# How mutations shape a nanobody's predicted interface with FeoA

The target is a FeoA family protein from Tepidibacter: MQTTLKDLDIEKKCIVIGLLNDGISRRRMLDLGIVPGALIEGIRKSPLGEPKLYKIKGALIALRKEETVNILVKIVEK

The starting binder is a 119-residue nanobody: QVQLVESGGGLVQAGGSLRLSCAASGSISSLHKTGWYRQAPGKQRELVATINFFGNTVYADSVKGRFTISRDNAKNTVYLQMNSLKPEDTAVYYCRHSELRGGELYSYWGQGTQVTVSS

Backbone model:
């Protein structure tokens, strides 16, 4: 079932399906390792709910909804 | 393979409203994002608003509360309702459509439509 990275809850994991980000945003996401097949884990929200902290390829990366609404994922659970 | 037809621009007095339309035709992927950028003379093109196939929206701070983006899926048409227009909103407005086909991103620009807001 497809959704967006924005909807990934804390402590849940997902696999990236694809990105609708374009231009500079797309390049930045790809450089961070956000590519099809990548595993991402939701780690933490800021007090205001944005940005959210994700674990991507062992690194902790803060992302805002403006990027994450366009990162297509399949939610997985262990 | 996607064609974009923009309409709705024009001249309006400050405080007025306009609605822009961007109709997408051709073979359109179900995995897409459509929106509006604008470019004023002497400035770089900037994002105004986008809506993706899930209905998630993004707005530039300068237009929040005044502009509303929406989509009619049956017509593959995206609308930008622009209320409380200001002279600073004067620009050429471009539709941009992006979609995934086989995992690859394809992006298209419209020809642009002029919006002029007089004081």
């Amino acid at each position: 079932m497809q959704t967006t990275l924005k909807d990934l809850d804390i402590e849940k994991k997902c696999i990236v399906i694809g990105l609708l980000n374009d231009g500079i945003s797309r390049r930045r996401m790809l450089d961070l390792g956000i590519v099809p097949g990548a595993l991402i884990e939701g780690i933490r929200k800021s007090p205001l709910g944005e940005p959210k902290l994700y674990k991507i390829k062992g690194a902790l990366i803060a992302l805002r909804k403006e990027e994450t609404v366009n990162i297509l994922v399949k939610i997985v659970e262990k | 393979q996607v064609q974009l037809v923009e309409s709705g621009g024009g001249l309006v007095q400050a405080g007025g409203s306009l609605r822009l339309s961007c109709a997408a035709s051709g073979s359109i992927s179900s995995l897409h994002k459509t929106g509006w950028y604008r470019q004023a003379p002497g400035k770089q093109r900037e994002l105004v608003a986008t809506i993706n196939f899930f209905g998630n929206t993004v707005y530039a701070d300068s237009v929040k509360g005044r502009f509303t983006i929406s989509r009619d899926n049956a017509k593959n048409t995206v609308y930008l309702q622009m209320n409380s227009l200001k002279p600073e909103d004067t620009a050429v407005y471009y539709c941009r459509h992006s979609e995934l086909r086989g995992g690859e991103l394809y992006s298209y620009w419209g020809q642009g439509t002029q919006v002029t807001v007089s004081s």

The site combines strand residues (Q2 to T4, I17 to L19, L72), a loop (L20 to D22) and helical residues (R26, E66, V69, N70). At the start, binder K33 and R96 form salt bridges with target D22, and binder S98 hydrogen-bonds to it. Binder L31, F53, L100 and L105 cover target L20 and L72 between them, while CDR2 also reaches target Q2 to T4, E66 and V69.

All structures and mutation effects here are computed, not measured. Numbering is sequential along each chain and follows no antibody scheme. Mutations are always in the binder, and each trial is compared with the parent, the best design so far.

## Trial 1: H32→F/F54→Y/S98→Y

This combination is predicted to be neutral, so the parent stays. Binder F32 only grazes target L20, as histidine does, and Y54 lies along target Q2 to T4 like the phenylalanine. Binder Y98 keeps the hydrogen bond to target D22 and adds packing. Binder K33 trades its salt bridge for contacts with target N70, and F53 leaves target L20. The gains and losses may cancel.

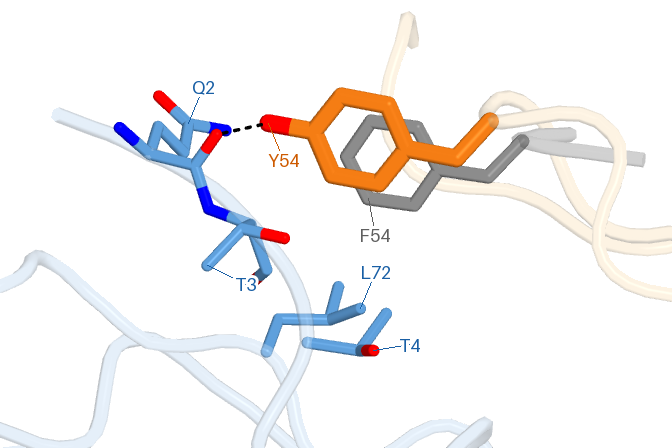
F54→Y, with the old side chain gray, the new one orange, and target Q2, T3, T4 and L72 blue. Here and below, any dashes link polar atoms that lie close in one sampled model; a bond that most other predictions lack is treated as absent in the text.

## Trial 2: N56→Y

The mutation is predicted to be tolerated, without benefit, and is not kept. Where asparagine touches only target V69, tyrosine also reaches target T4, K6 and D7 and hydrogen-bonds to D7. The larger footprint brings no advantage, and the contacts do not explain why.

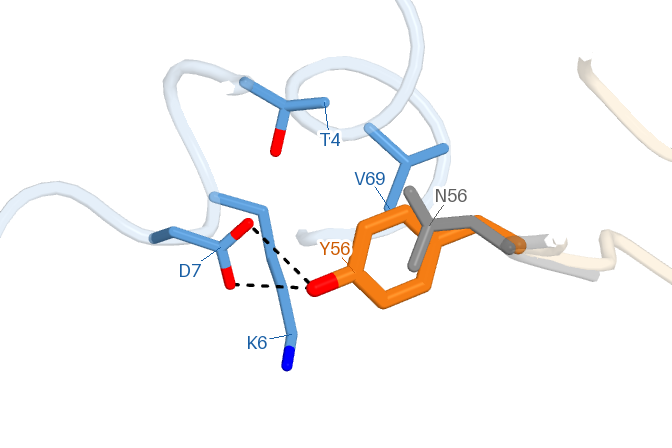
N56→Y beside target T4, K6, D7 and V69.

## Trial 3: V58→G/R96→K/L105→I

These mutations are computed to be strongly unfavorable and are dropped. No reliable complex emerges, so only the old contacts can be read: binder V58 against target E66, R96 paired with target D22, and L105 across target L20, D22 and R26. Glycine removes a side chain, and the two conservative swaps alter reach or branching. Any of them could be responsible.

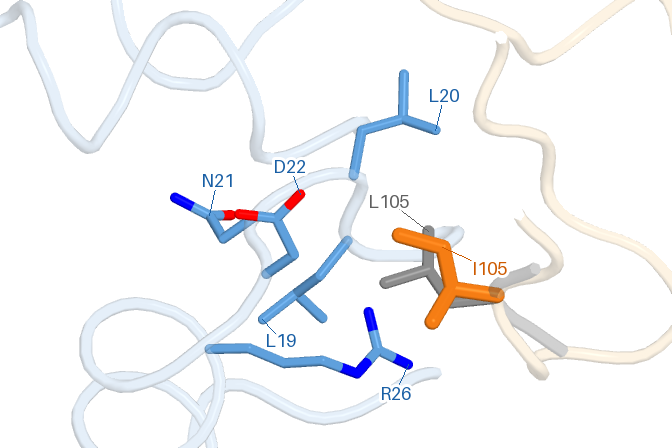
L105→I with target L19 to D22 and R26.

## Trial 4: F53→W

The modelled interaction gets weaker, and F53 stays. Phenylalanine spans target L20 and L72, whereas tryptophan holds only L72. Binder F54 also loses target T3 and T4, and binder K33 loses its salt bridge. The larger ring probably shifts its neighbors.

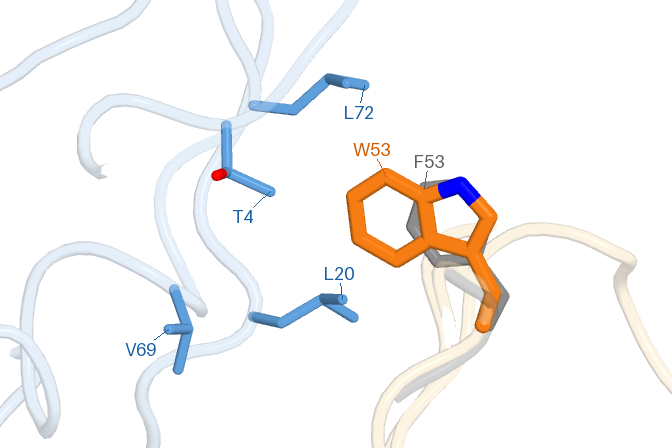
F53→W among target T4, L20, V69 and L72.

## Trial 5: S98→L/L100→A

This pair badly underperforms in silico and is discarded. Binder L98 touches target D22 but lacks serine's hydrogen-bonding hydroxyl. Binder A100 reaches only target L20, where leucine covers G18 to L20. The K33 salt bridge and the V58 contact also disappear from the binder, and new hydrogen bonds to target N70 and R26 apparently fail to compensate. Neither mutation can be singled out.

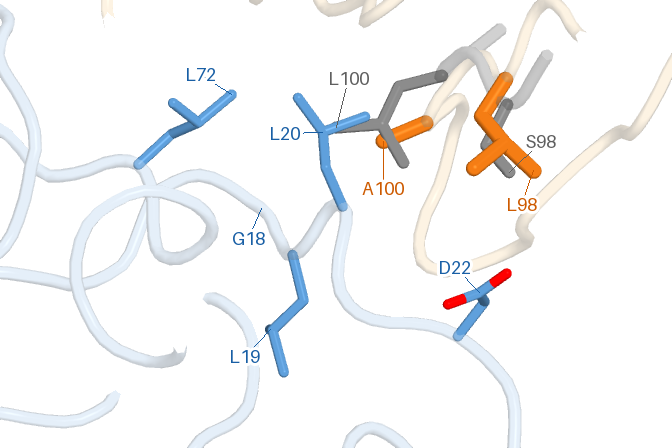
S98→L and L100→A with target G18 to L20, D22 and L72.

## Trial 6: F54→L

The mutation is predicted to be beneficial, and this design becomes the parent. Phenylalanine rests on target Q2, T3 and T4, while leucine only brushes T3 and T4. Less contact is no explanation in itself. One possibility is that a smaller hydrophobic side chain lets CDR2 settle better, which fits the hydrogen bond between binder N52 and target N70 in the new parent.

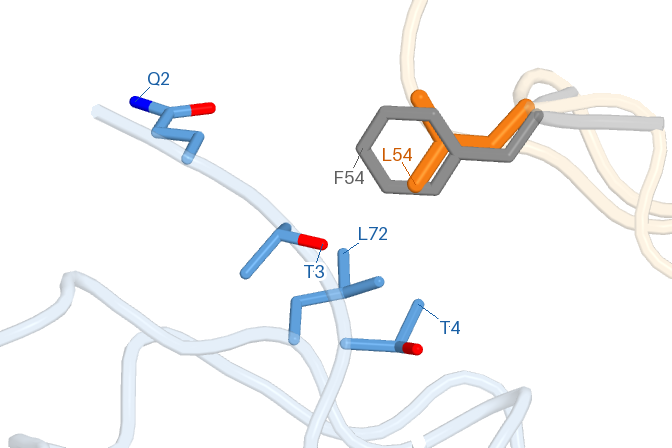
F54→L next to target Q2, T3, T4 and L72.

## Trial 7: N52→G/R96→M/L100→G

This set is predicted to be severely damaging and is not carried forward. The binder can no longer be placed with confidence. The mutations remove the side chains that hydrogen-bond to target V69 and N70, pair with target D22 from position 96, and cover target G18 to L20. Losing all these supports together is plausibly too much.

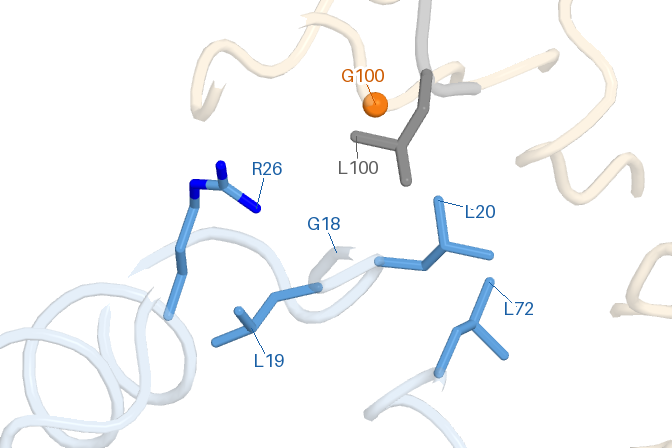
L100→G with target G18 to L20, R26 and L72.

## Trial 8: G103→N

The modelled interaction is essentially unchanged, and the parent stands. Glycine skims target R26, while asparagine leans on target P36. That contact lies at the edge of the site and seems to add little.

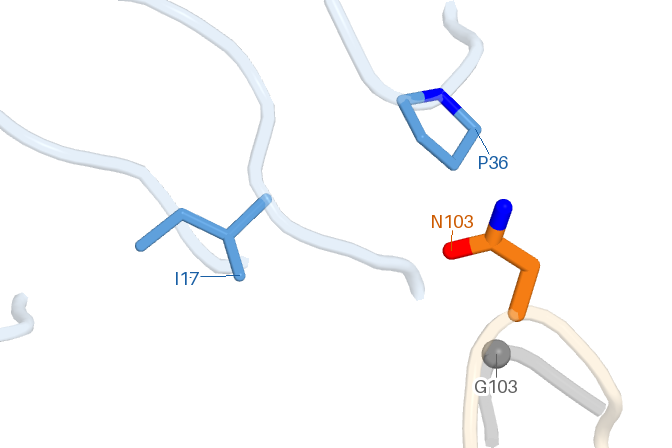
G103→N near target I17 and P36.

## Trial 9: S98→I

This mutation is computed to be unfavorable, so the parent keeps serine. Its hydrogen bond to target D22 gives way to faint isoleucine contacts with target L20 and D22. Binder K33 switches from target D22 to N70, and binder N52 loses its own bond to N70. In this background, removing the hydroxyl appears to unsettle the polar network.

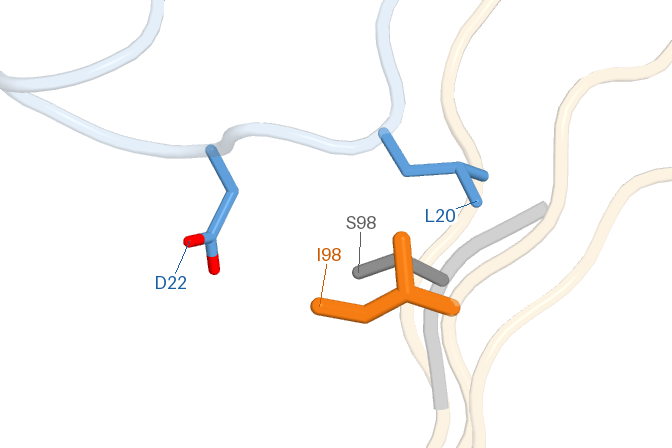
S98→I facing target L20 and D22.

## Trial 10: F53→W/L105→I

The modelled interaction gets much weaker, and both mutations are dropped. Binder W53 keeps target L20 and L72 and adds T3 and T4, but I105 retains only target L20, losing D22 and R26. The binder's K33 salt bridge and N52 bond to target N70 vanish too. Tryptophan is already unfavorable alone in an earlier parent, and the β-branched isoleucine may add to the harm.

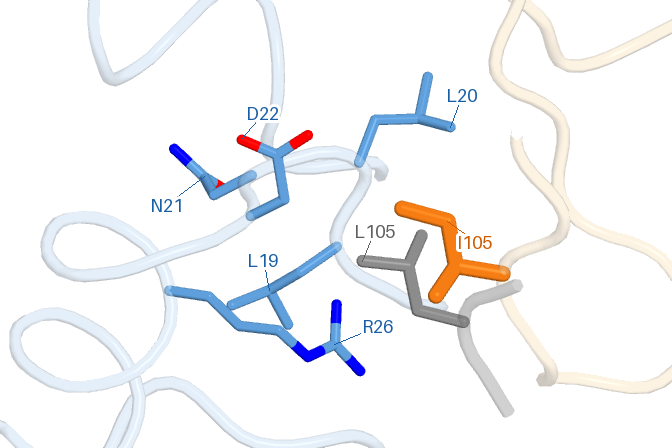
L105→I alongside target L19 to D22 and R26.

## Trial 11: H32→N/G103→N

The pair is predicted to be neutral and is not adopted. Binder position 32 stays in marginal contact with target L20, and N103 again swaps a light touch on target R26 for P36. Both positions look peripheral.

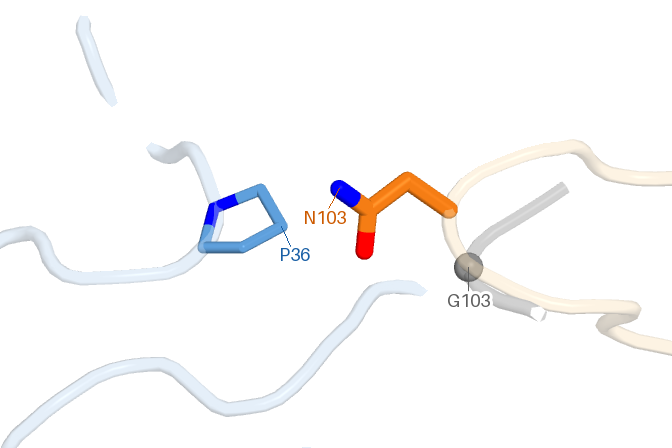
G103→N with target P36.

## Trial 12: L31→Y/N56→G/E104→R

This design outperforms the parent in silico and replaces it. Binder Y31 keeps leucine's contact with target L72 and extends to target Q2, adding packing and a hydrogen bond. Binder G56 nearly lets go of target V69, and position 104 has no persistent contact before or after. Tyrosine suits a leucine lying beside a polar amide, but its contribution is not isolated from the other two mutations.

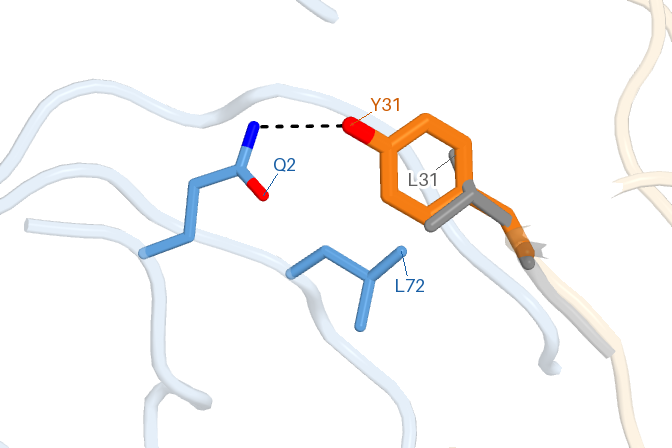
L31→Y beside target Q2 and L72.

## Trial 13: L54→A/L105→F

These mutations are predicted to be deleterious, and the parent is retained. Alanine loses the contact that binder L54 now makes with target T3. Binder F105 covers target L20, D22 and R26, just as leucine does. Binder Y37 and R96 gain contacts with target D22, while Y31 stops resting against target Q2. Reduced coverage of the target's first strand may be the cost, though a poor phenylalanine fit is also possible.

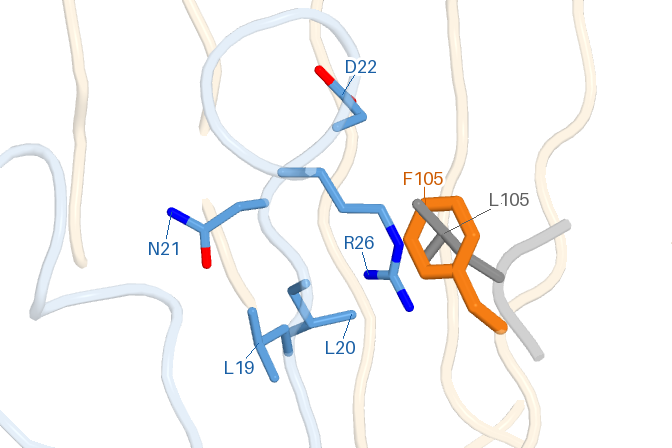
L105→F with target L19 to D22 and R26.

## Trial 14: G103→N

On this parent too, the mutation is predicted to be neutral and is left out. Asparagine again meets target P36 in place of glycine's glancing contact with target R26, so the changed background seems to make that contact no more useful.

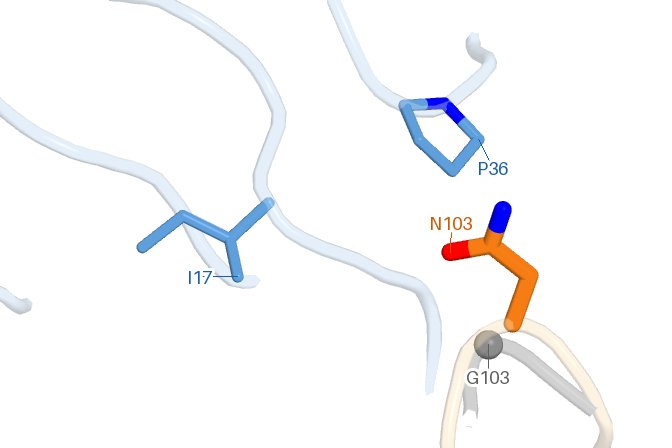
G103→N alongside target I17 and P36.

## Trial 15: K33→N/S107→T

The pair is computed to be highly unfavorable and is discarded. Binder K33 lies against target L20, hydrogen-bonds to its backbone and forms a salt bridge with target D22. The shorter, uncharged asparagine keeps only the packing. Binder T107 loses serine's faint contact with target D22, and binder S98 loses its hydrogen bond there. Removing lysine is the likelier cause, although it is not tested alone.

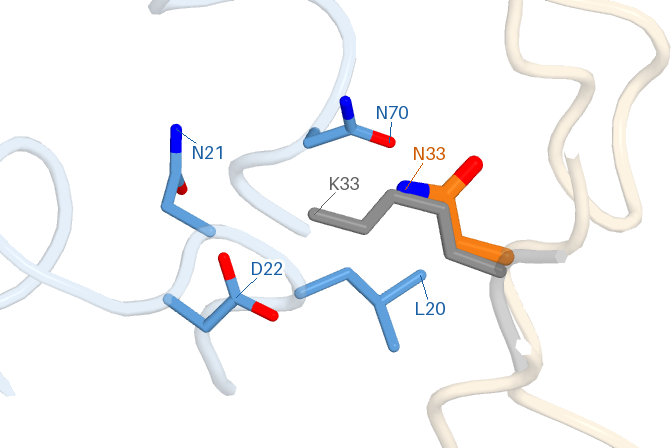
K33→N with target L20, N21, D22 and N70.

## Trial 16: Y31→R/S98→I

Together these are predicted to be advantageous, giving a new parent. Binder R31 keeps the hydrogen bond to target Q2 and the contact with L72, but not the packing against Q2. Binder I98 rests on target D22 without hydrogen bonding. Elsewhere, binder F53 gains target Q2, the G103 backbone bonds to target R26, and L100 withdraws from target L19 and L20.

S98→I alone is unfavorable in trial 9, where the K33 salt bridge breaks. Here the bridge survives, which suggests that isoleucine's effect depends on its surroundings.

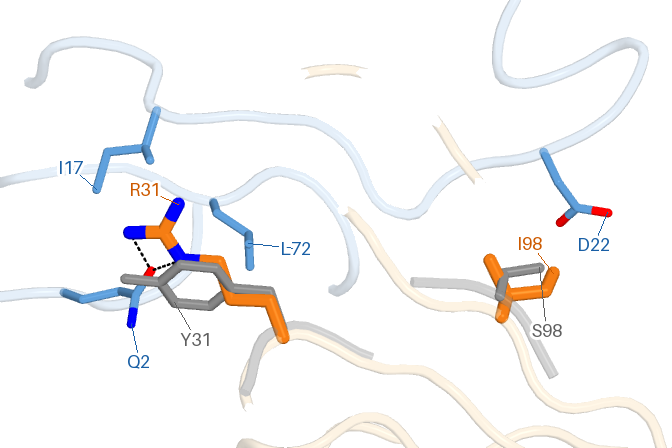
Y31→R and S98→I with target Q2, I17, D22 and L72.

## Trial 17: L54→S

The modelled interaction gets far weaker, so L54 stays. Leucine sits against target T3, whereas serine only skims target T3, T4 and D7. Binder R31 and F53 gain contacts on that strand, but K33 leaves the target L20 backbone and D22 for N70, and binder N52 loses its N70 bond. Leucine may act as a spacer that keeps the interface aligned, with phenylalanine too bulky and serine too small or polar.

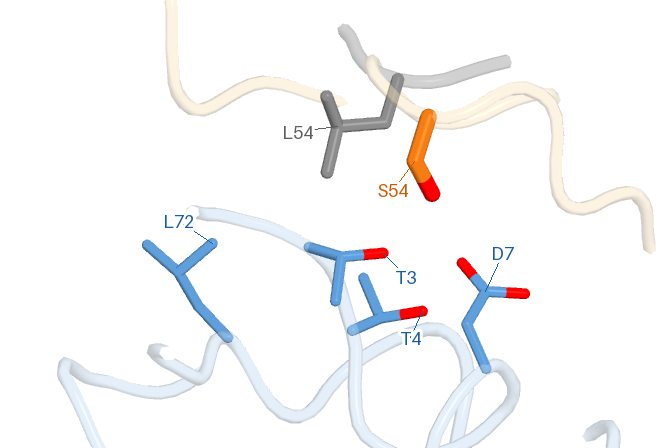
L54→S near target T3, T4, D7 and L72.

## Trial 18: K33→I/N52→R

This pair is predicted to be very damaging and is not kept. The binder adopts a different pose, with I33 against target G18 to L20. Binder R52 takes over lysine's contacts with target L20 and D22, giving up asparagine's hydrogen bonds to target V69 and N70. Rebuilding the salt bridge from another position apparently cannot replace the original arrangement.

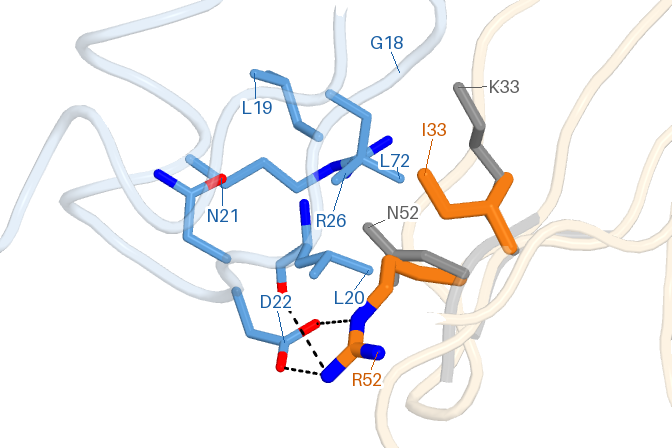
K33→I and N52→R, with the old binder laid onto the new pose, beside target G18 to D22, R26 and L72.

## What this target wants from a binder

The best design comes from trial 16 and carries L31→R/F54→L/N56→G/S98→I/E104→R: QVQLVESGGGLVQAGGSLRLSCAASGSISSRHKTGWYRQAPGKQRELVATINFLGGTVYADSVKGRFTISRDNAKNTVYLQMNSLKPEDTAVYYCRHIELRGGRLYSYWGQGTQVTVSS

It far outperforms the start in silico, and its interface is predicted with confidence.

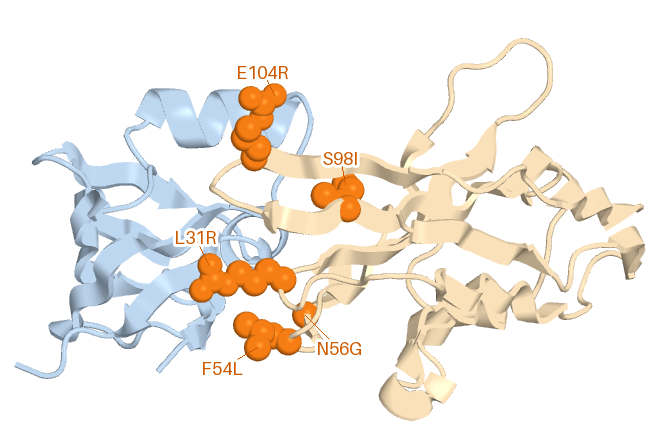
The final complex, with the target pale blue, the binder pale orange and side chains that differ from the start as orange spheres.

The predictions favor positive charge and hydrogen-bond donors around target D22, supplied by binder K33, R96 and framework Y37. K33 looks central because it also engages the target L20 backbone. Its salt bridge is missing in many unfavorable variants, though also in neutral trial 1. Further along, binder N52 hydrogen-bonds to target N70 and the V69 backbone, while binder V58 touches target E66 and framework K64 pairs with that glutamate.

For the hydrophobic contacts, the predictions favor fit over bulk: phenylalanine at binder 53 across target L20 and L72, leucine at 54 against target T3, and leucine at 105 along target L20, D22 and R26. Binder L100 covers target G18, and a long side chain with a polar tip at 31 spans target L72 and Q2. Binder positions 32, 56 and 103 appear permissive for the residues tried, while 98 depends on context.

The predictions argue against tryptophan at 53 and serine at 54. On the evidence of combined mutations only, they also disfavor isoleucine at 105, shortening L100, and replacing K33, N52 or R96.